# Editing a minibinder against an amino acid ABC transporter substrate-binding protein

The target is an amino acid ABC transporter substrate-binding protein from Actinomycetes.

Target sequence: MSHRARAAIAASLIVGLGLAGCGVRPADVDGTLATVEDSGVLRAGVSENPPWSSISGAEPTGSEVTLIERFAARHGAEVEWRAGTEEVLVDALHAGSLDVVVGGLTDATPWLDDAAVSDVYTEVVSPTGETEKHVMLTRAGENGLLMELETFLREEVDG

Starting binder sequence: FEIYERLADQVENPDLAGKARRAVRRFKRDPTERNRAIFLSALEYFIVKSEERGSPDIYIFREMYRLAA

Predicted starting complex, target first:
Amino acid sequence: MSHRARAAIAASLIVGLGLAGCGVRPADVDGTLATVEDSGVLRAGVSENPPWSSISGAEPTGSEVTLIERFAARHGAEVEWRAGTEEVLVDALHAGSLDVVVGGLTDATPWLDDAAVSDVYTEVVSPTGETEKHVMLTRAGENGLLMELETFLREEVDG
Amino acid sequence: FEIYERLADQVENPDLAGKARRAVRRFKRDPTERNRAIFLSALEYFIVKSEERGSPDIYIFREMYRLAA
């Protein structure tokens, strides 16, 4: 079903044929991705979970911090970080004061009902031999942003 | 909401099934116009993901969308 109409989406700069049933793009109910691109700012929450993220220094660091900074740059944005506990950050995400939350979260995170959750972007084996499946969170209803994030993560990690 | 729950239970992809059940639960808990829009956006996402995978689940999500729209 992702037929030539998806290729025509790439050519949609020229002709929008209006063919229904292909090229469905999830809505951002609150227009988050557009706002990020227009303002040049992505608002991100980060919690302590080395090596994914560290908030012990003056600036956040870690693999997920690097990923979000690269994602934001792809959309012409810098990241405004807010450090905190997972619960505080998820509350801020729900309230609309953050666009994304990271911190080495897994698919076992207790926040799955409180936010939209990304696809698993990487799997690692923990020191105890368990497979950890890592995800990031966005606001429920901002599925255009979520999809762009997932596409970026897939390219960065799988590539 | 019973129809949405039944449809979500038919989703074969386990990841999408879990996400769909959560989306239905969120909408059922507080069925405002805003939360209907959030639910429809989630269904659009599930449709795209099902299409990418070539999954027959796409027809389940399209039916949910038709009922909620």

All structures and binding outcomes here are computed predictions; none has been measured.

## 1. V48W/E51R

Is V48W/E51R a gain, a loss, or a wash against the starting design, our first template?

A predicted loss, so the template stays. On binder helix 3, W48 keeps valine's contacts with target P26 and M147 but loses target V24, which R51 only grazes. Binder E52 gains a salt bridge to target R154, while binder Y45 loses target M147. This mutant alone cannot show which edit is responsible.

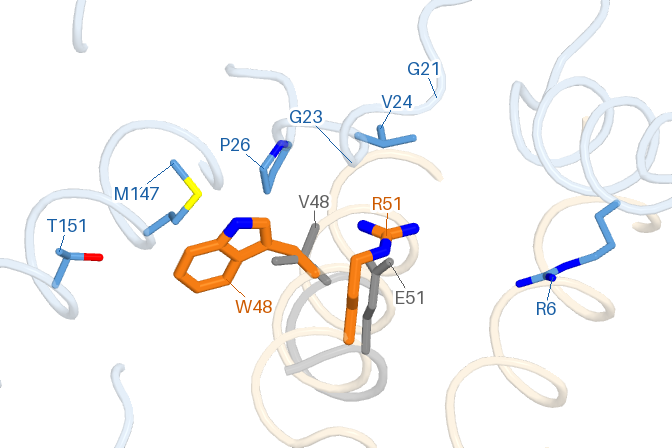
V48W/E51R near target V24, P26 and M147, with old side chains gray, new ones orange and target residues blue. Here and below, any dashes link polar atoms that lie close in one sampled model; the text follows the consensus of the predictions, so the two can differ.

## 2. R34I

With R34I, does the binder become less sticky toward the target?

Yes, it is predicted to be less sticky, and the edit is dropped. R34, on binder helix 3, forms a salt bridge with target D30, whereas isoleucine finds no lasting contact. The bridge seems to be worth more than any repulsion from the nearby target R139.

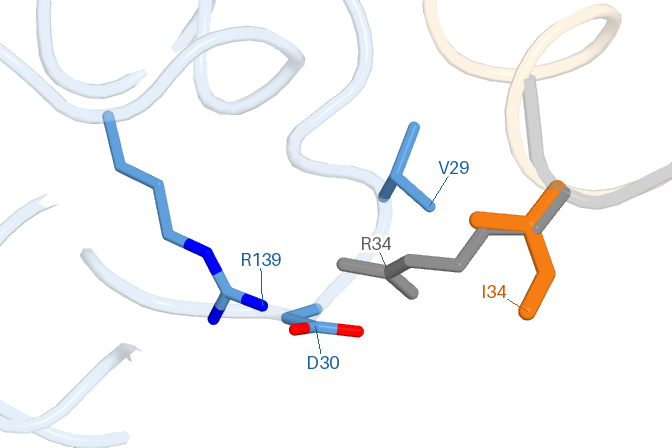
R34I beside target V29, D30 and R139.

## 3. Y45T/K49H

Is Y45T/K49H harmful or helpful to the complex?

Very harmful in the prediction, so neither edit is kept. On binder helix 3, Y45 lies against target P26, N143, L146, M147 and E150 and hydrogen bonds to E150; the small threonine reaches only M147. Binder K49 forms salt bridges with target D119 and E150, while histidine, shorter and mostly uncharged, offers just a hydrogen bond to E150. Lost surface and lost charge may both contribute.

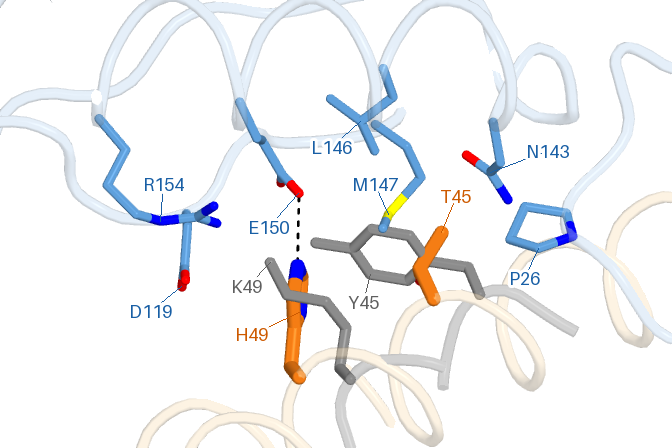
Y45T/K49H among target P26, D119, N143, L146, M147 and E150.

## 4. A37V/K49Y

If A37V/K49Y is made, would you call the result a stronger or weaker binder?

Weaker, as modelled, and the template stands. Both edits sit on binder helix 3. V37 rests on target V29 as alanine does. Y49 touches and hydrogen bonds to target D119, but the salt bridges to target D119 and E150 disappear. Removing the positive charge between these acids is the likelier cause, though the edits are not tested separately.

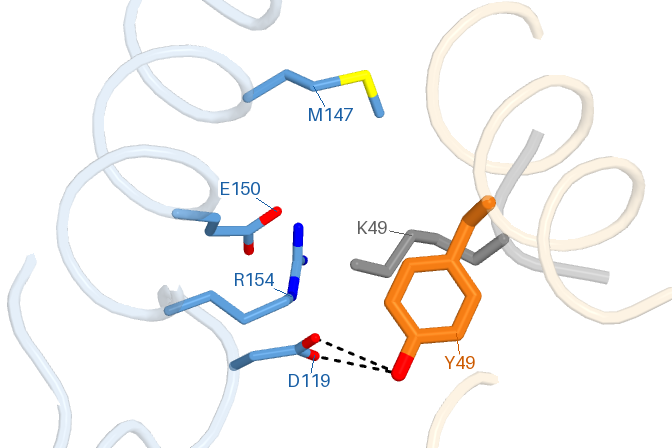
K49Y with target D119, M147, E150 and R154.

## 5. V48W

Relative to the template, is the V48W mutant a tighter or a looser binder?

Neither; its predicted affinity is about the same, and the template keeps V48. As in mutant 1, the tryptophan loses target V24, binder Y45 loses target M147, and binder E52 pairs with target R154. Since these shifts carry little net cost here, the earlier loss probably comes from E51R, at least in the company of W48.

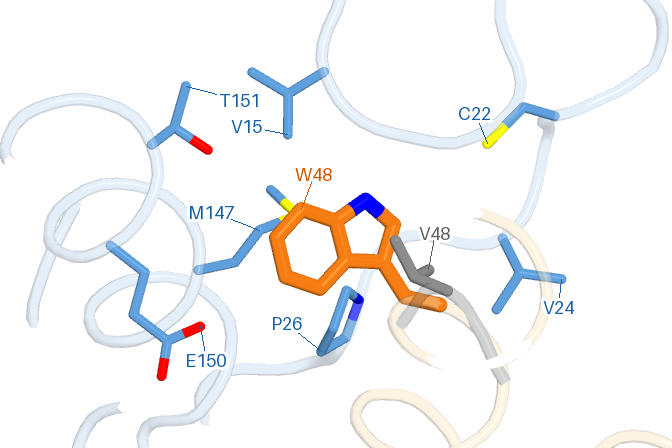
V48W with target V24, P26, M147 and T151.

## 6. E44Q

Could E44Q give the binder a tighter hold on the target?

No, the computed hold stays similar, and the edit is not adopted. On binder helix 3, glutamine gives up target V24 but retains the contact with target P26 and the hydrogen bond to the backbone of target A27. An amide can make that bond too, so the negative charge appears dispensable.

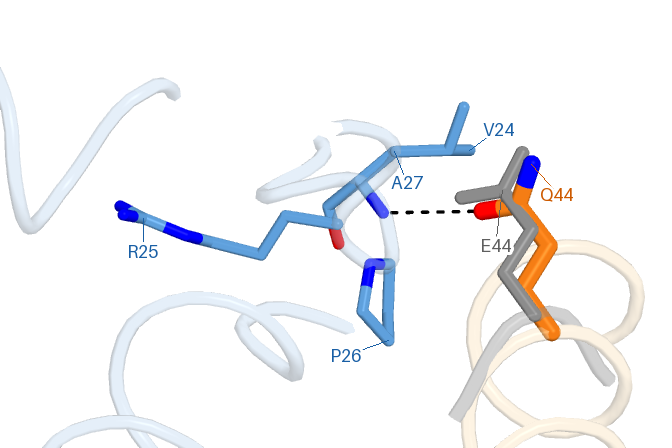
E44Q along target V24, R25, P26 and A27.

## 7. K19Q/E44M

A quick check on K19Q/E44M: gain, loss, or wash?

A loss is predicted, and both edits are discarded. K19, on binder helix 2, forms a salt bridge with target D119, leans on target V117 and hydrogen bonds to its backbone; glutamine merely brushes V117. Binder M44 still covers target V24 and P26, but its nonpolar side chain loses the hydrogen bond to target A27. The missing polar contacts at either site could explain the result.

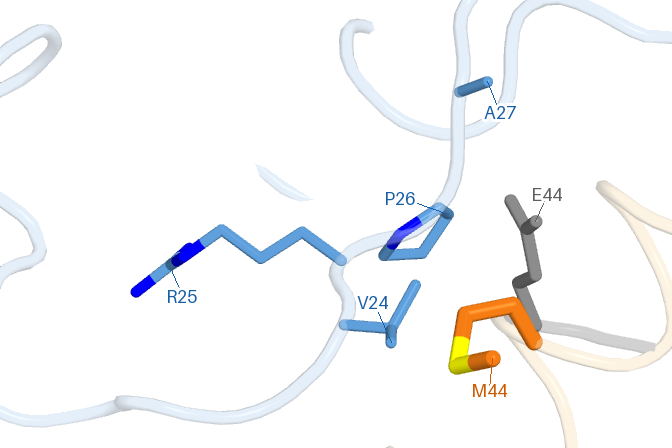
E44M next to target V24, R25, P26 and A27.

## 8. E2D/E52R

Does E2D/E52R make the binder less sticky toward the target?

No, it is predicted to be stickier, and this mutant becomes the template. Position 2, on binder helix 1, has no persistent target contact before or after. On helix 3, R52 just reaches target M147 and T151, where glutamate has no regular partner. Such faint contacts do not explain the gain, and neither edit can be credited alone.

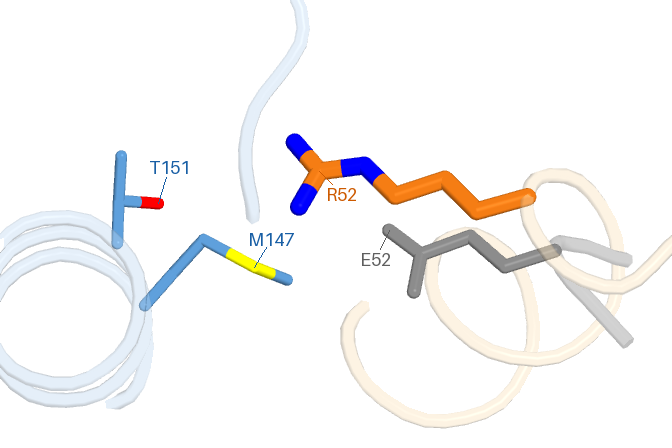
E52R near target M147 and T151.

## 9. A37S/I47V

Does A37S/I47V harm or help the complex?

Neither; it is roughly neutral in the prediction and is not carried forward. On binder helix 3, S37 preserves the contact with target V29, and neither isoleucine nor valine at 47 engages the target. Binder R26 loses a hydrogen bond that it makes in the template to the backbone of target D113, with no evident penalty.

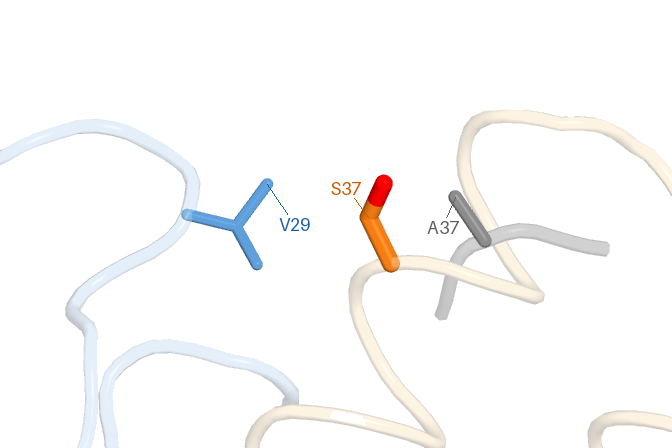
A37S beside target V29.

## 10. I47M

Would you call the I47M mutant a stronger or weaker binder?

Neither; its modelled binding is comparable, so I47 stays. Like isoleucine, the flexible methionine has no stable target partner, which may be why the swap matters little. Binder K19 stops resting on target V117, suggesting that this contact is a minor one.

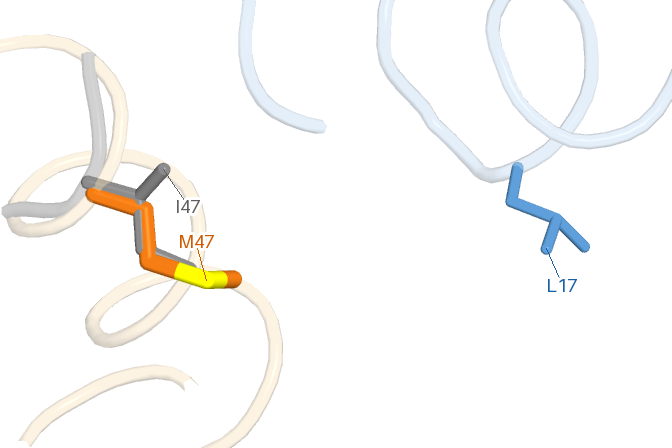
I47M with target L17.

## 11. I47W

Compared with the template, does I47W bind more tightly or more loosely?

More loosely, by prediction, and it is set aside. The large indole reaches target G21, a new contact, but binder K19 comes off target V117 and binder R26 loses its bond to target D113. Mutants 9 and 10 each tolerate one of these losses, so the contacts give no clear explanation. The added bulk may nudge the binder out of its preferred position.

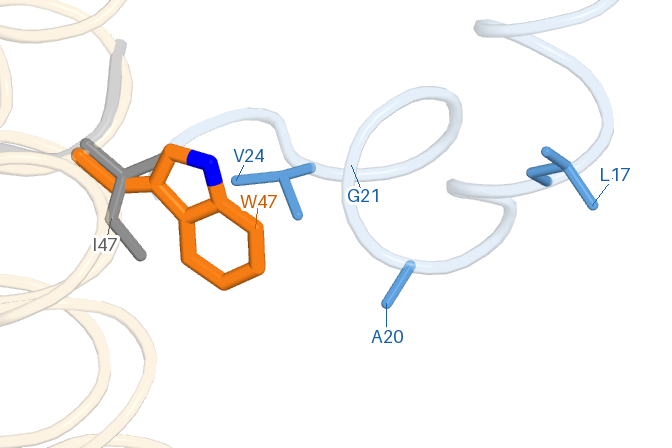
I47W near target L17, A20, G21 and V24.

## 12. R34E

Could R34E tighten the binder's hold on the target?

No, a looser hold is predicted, and the template keeps R34. Reversing the charge replaces the salt bridge to target D30 with two neighbouring acids; the bond from binder R26 to target D113 also goes. Glutamate forms no compensating bridge with target R139. Together with R34I, this points to D30 as the partner that matters here.

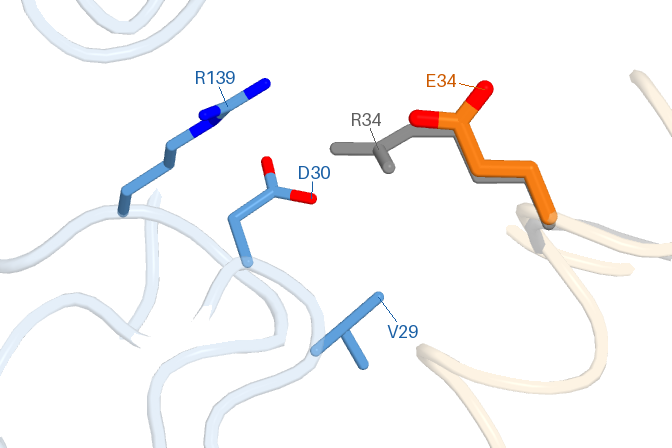
R34E with target V29, D30 and R139.

## 13. E51D

What does E51D bring: a gain, a loss, or a wash?

A computed wash, leaving the template unchanged. Neither acid at this position on binder helix 3 makes a sustained target contact. Shortening the side chain while keeping its charge is a gentler edit than the E51R of mutant 1, which may be why it is tolerated.

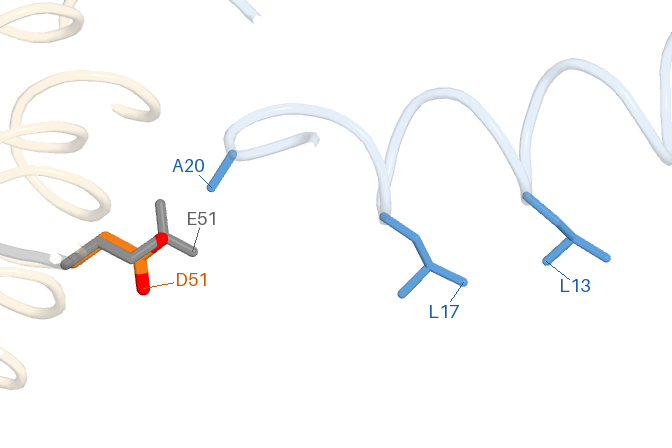
E51D with target L13, L17 and A20.

## 14. K19I/Y45H

With K19I/Y45H, is the binder any less sticky toward the target?

Yes, far less sticky in the prediction, and neither edit is retained. Binder I19 loses both target V117 and the salt bridge to target D119. Binder H45 preserves much of tyrosine's role, lying against target P26, N143, L146 and M147 and hydrogen bonding to N143 and E150, though binder K49 slips off M147. The contacts make K19I the more obvious suspect, but the smaller ring at 45 may also be costly.

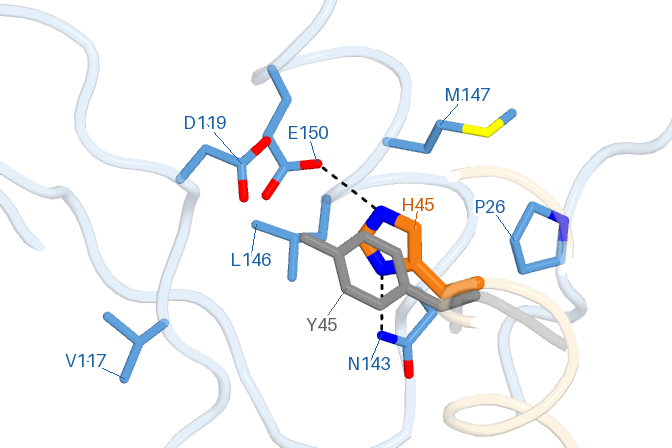
Y45H among target P26, N143, L146, M147 and E150.

## 15. I38H/K49V

Is I38H/K49V helpful or harmful to the complex?

Very harmful, as modelled, so the template stays. On binder helix 3, I38 sits against target A140 and G141, while the more polar histidine meets target V29 and G141. Binder V49, short and uncharged, loses the salt bridges to target D119 and E150 and scarcely reaches target M147. Every mutant replacing K49 fares worse, which suggests that its charge matters, although each also carries a second edit.

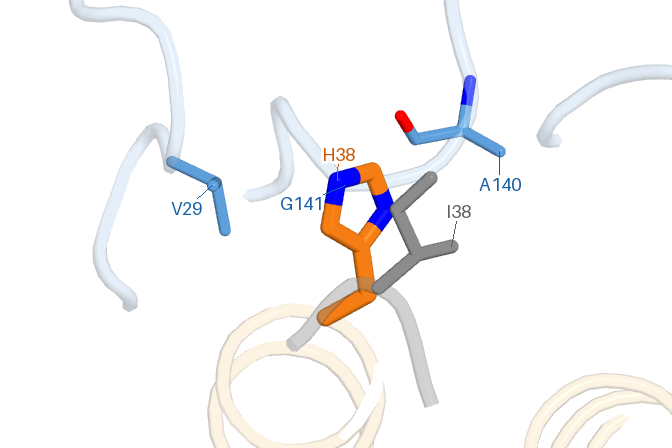
I38H beside target V29, A140 and G141.

## 16. R26Y

Might R26Y give the binder a firmer hold?

No, the expected hold is similar, and R26 remains. On binder helix 2, tyrosine keeps arginine's contact with target A140 but not its hydrogen bond to the backbone of target D113, and binder K19 no longer leans on target V117. Mutant 11 shows the same losses, so they are unlikely to be the whole cause of its decline.

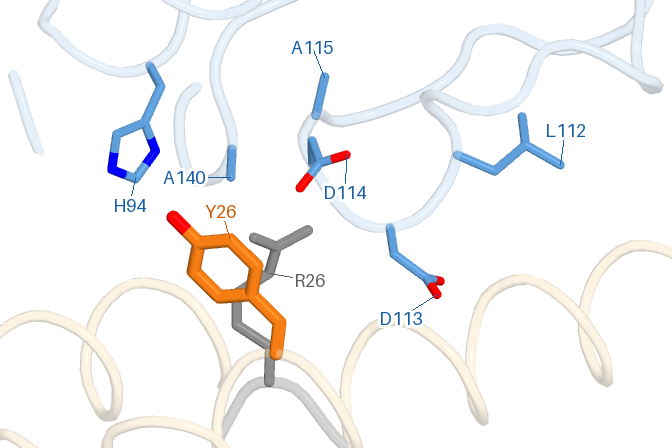
R26Y near target L112, D113, A115 and A140.

## 17. F1M

Against the template, is F1M a tighter or a looser binder?

Tighter, according to the prediction, and it becomes the template. Position 1 lies in a loop at the binder's N terminus, where neither phenylalanine nor methionine stays in touch with the target. The contacts do not explain this gain.

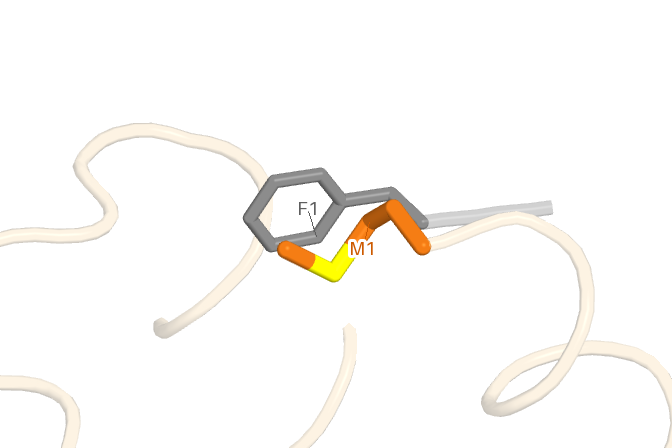
F1M, with no target residue close enough to be drawn.

## 18. A42G/R53Y

If A42G/R53Y is made, is the result a stronger or weaker binder?

Neither; predicted binding is much as before, and the edits are not kept. On binder helix 3, position 42 only skims target N143 and position 53 only skims target D119, with either the old or the new residues. Both probably contribute too little for these swaps to register.

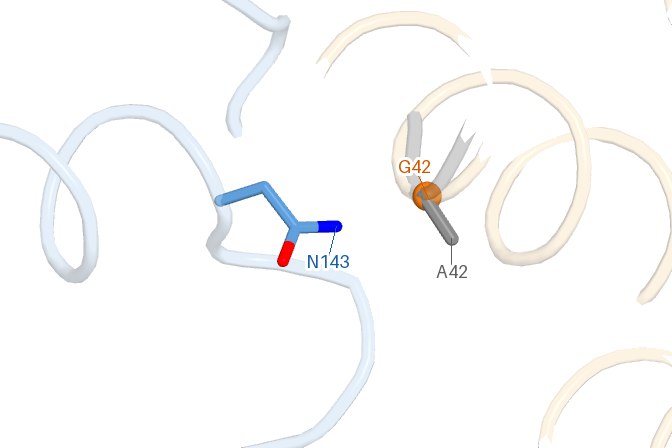
A42G beside target N143.

## What this target wants from a binder

The best design carries F1M/E2D/E52R and is predicted to bind far better than the starting design.

Final binder sequence: MDIYERLADQVENPDLAGKARRAVRRFKRDPTERNRAIFLSALEYFIVKSERRGSPDIYIFREMYRLAA

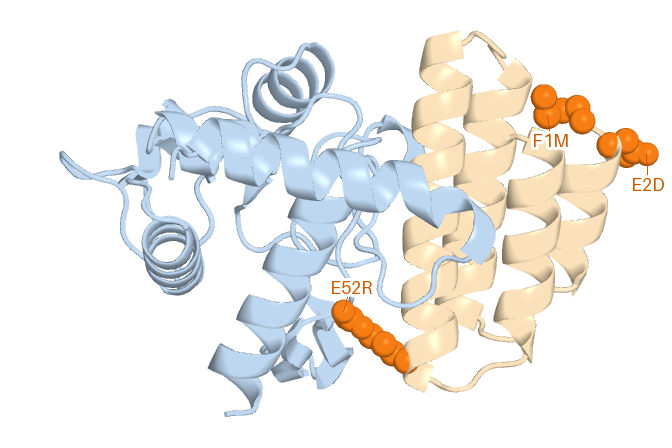
The whole final complex, with the target pale blue, the binder pale orange and the side chains that differ from the start as orange spheres.

The predictions favor keeping the original interface, most of which lies on binder helix 3. Its centre is a large aromatic side chain, Y45, covering target P26, N143, L146 and M147 and hydrogen bonding to target E150. Around it, they favor positive side chains facing the target's acids: binder K49 with target D119 and E150, binder R34 with target D30, and, from helix 2, binder K19 with target D119. Only R34 is tested by single edits; the case for K19, Y45 and K49 rests on paired ones.

Binder position 44 accepts glutamate or glutamine, both of which hydrogen bond to the backbone of target A27. Position 48 accepts a hydrophobic valine or tryptophan, and position 37 a small alanine or serine. In the final model, binder I38 rests on target A140 and G141, binder S41 hydrogen bonds to target A27, G141 and N143, and binder R22 and R25 engage target D113, though no mutant isolates their contributions.

The predictions argue against removing or reversing the charges at binder positions 19, 34 and 49, shrinking Y45, placing tryptophan at 47, and probably placing arginine at 51. The predicted gains come from edits at the rim of the interface or away from it, for reasons the contacts do not reveal, with the aromatic centre and its surrounding salt bridges left intact.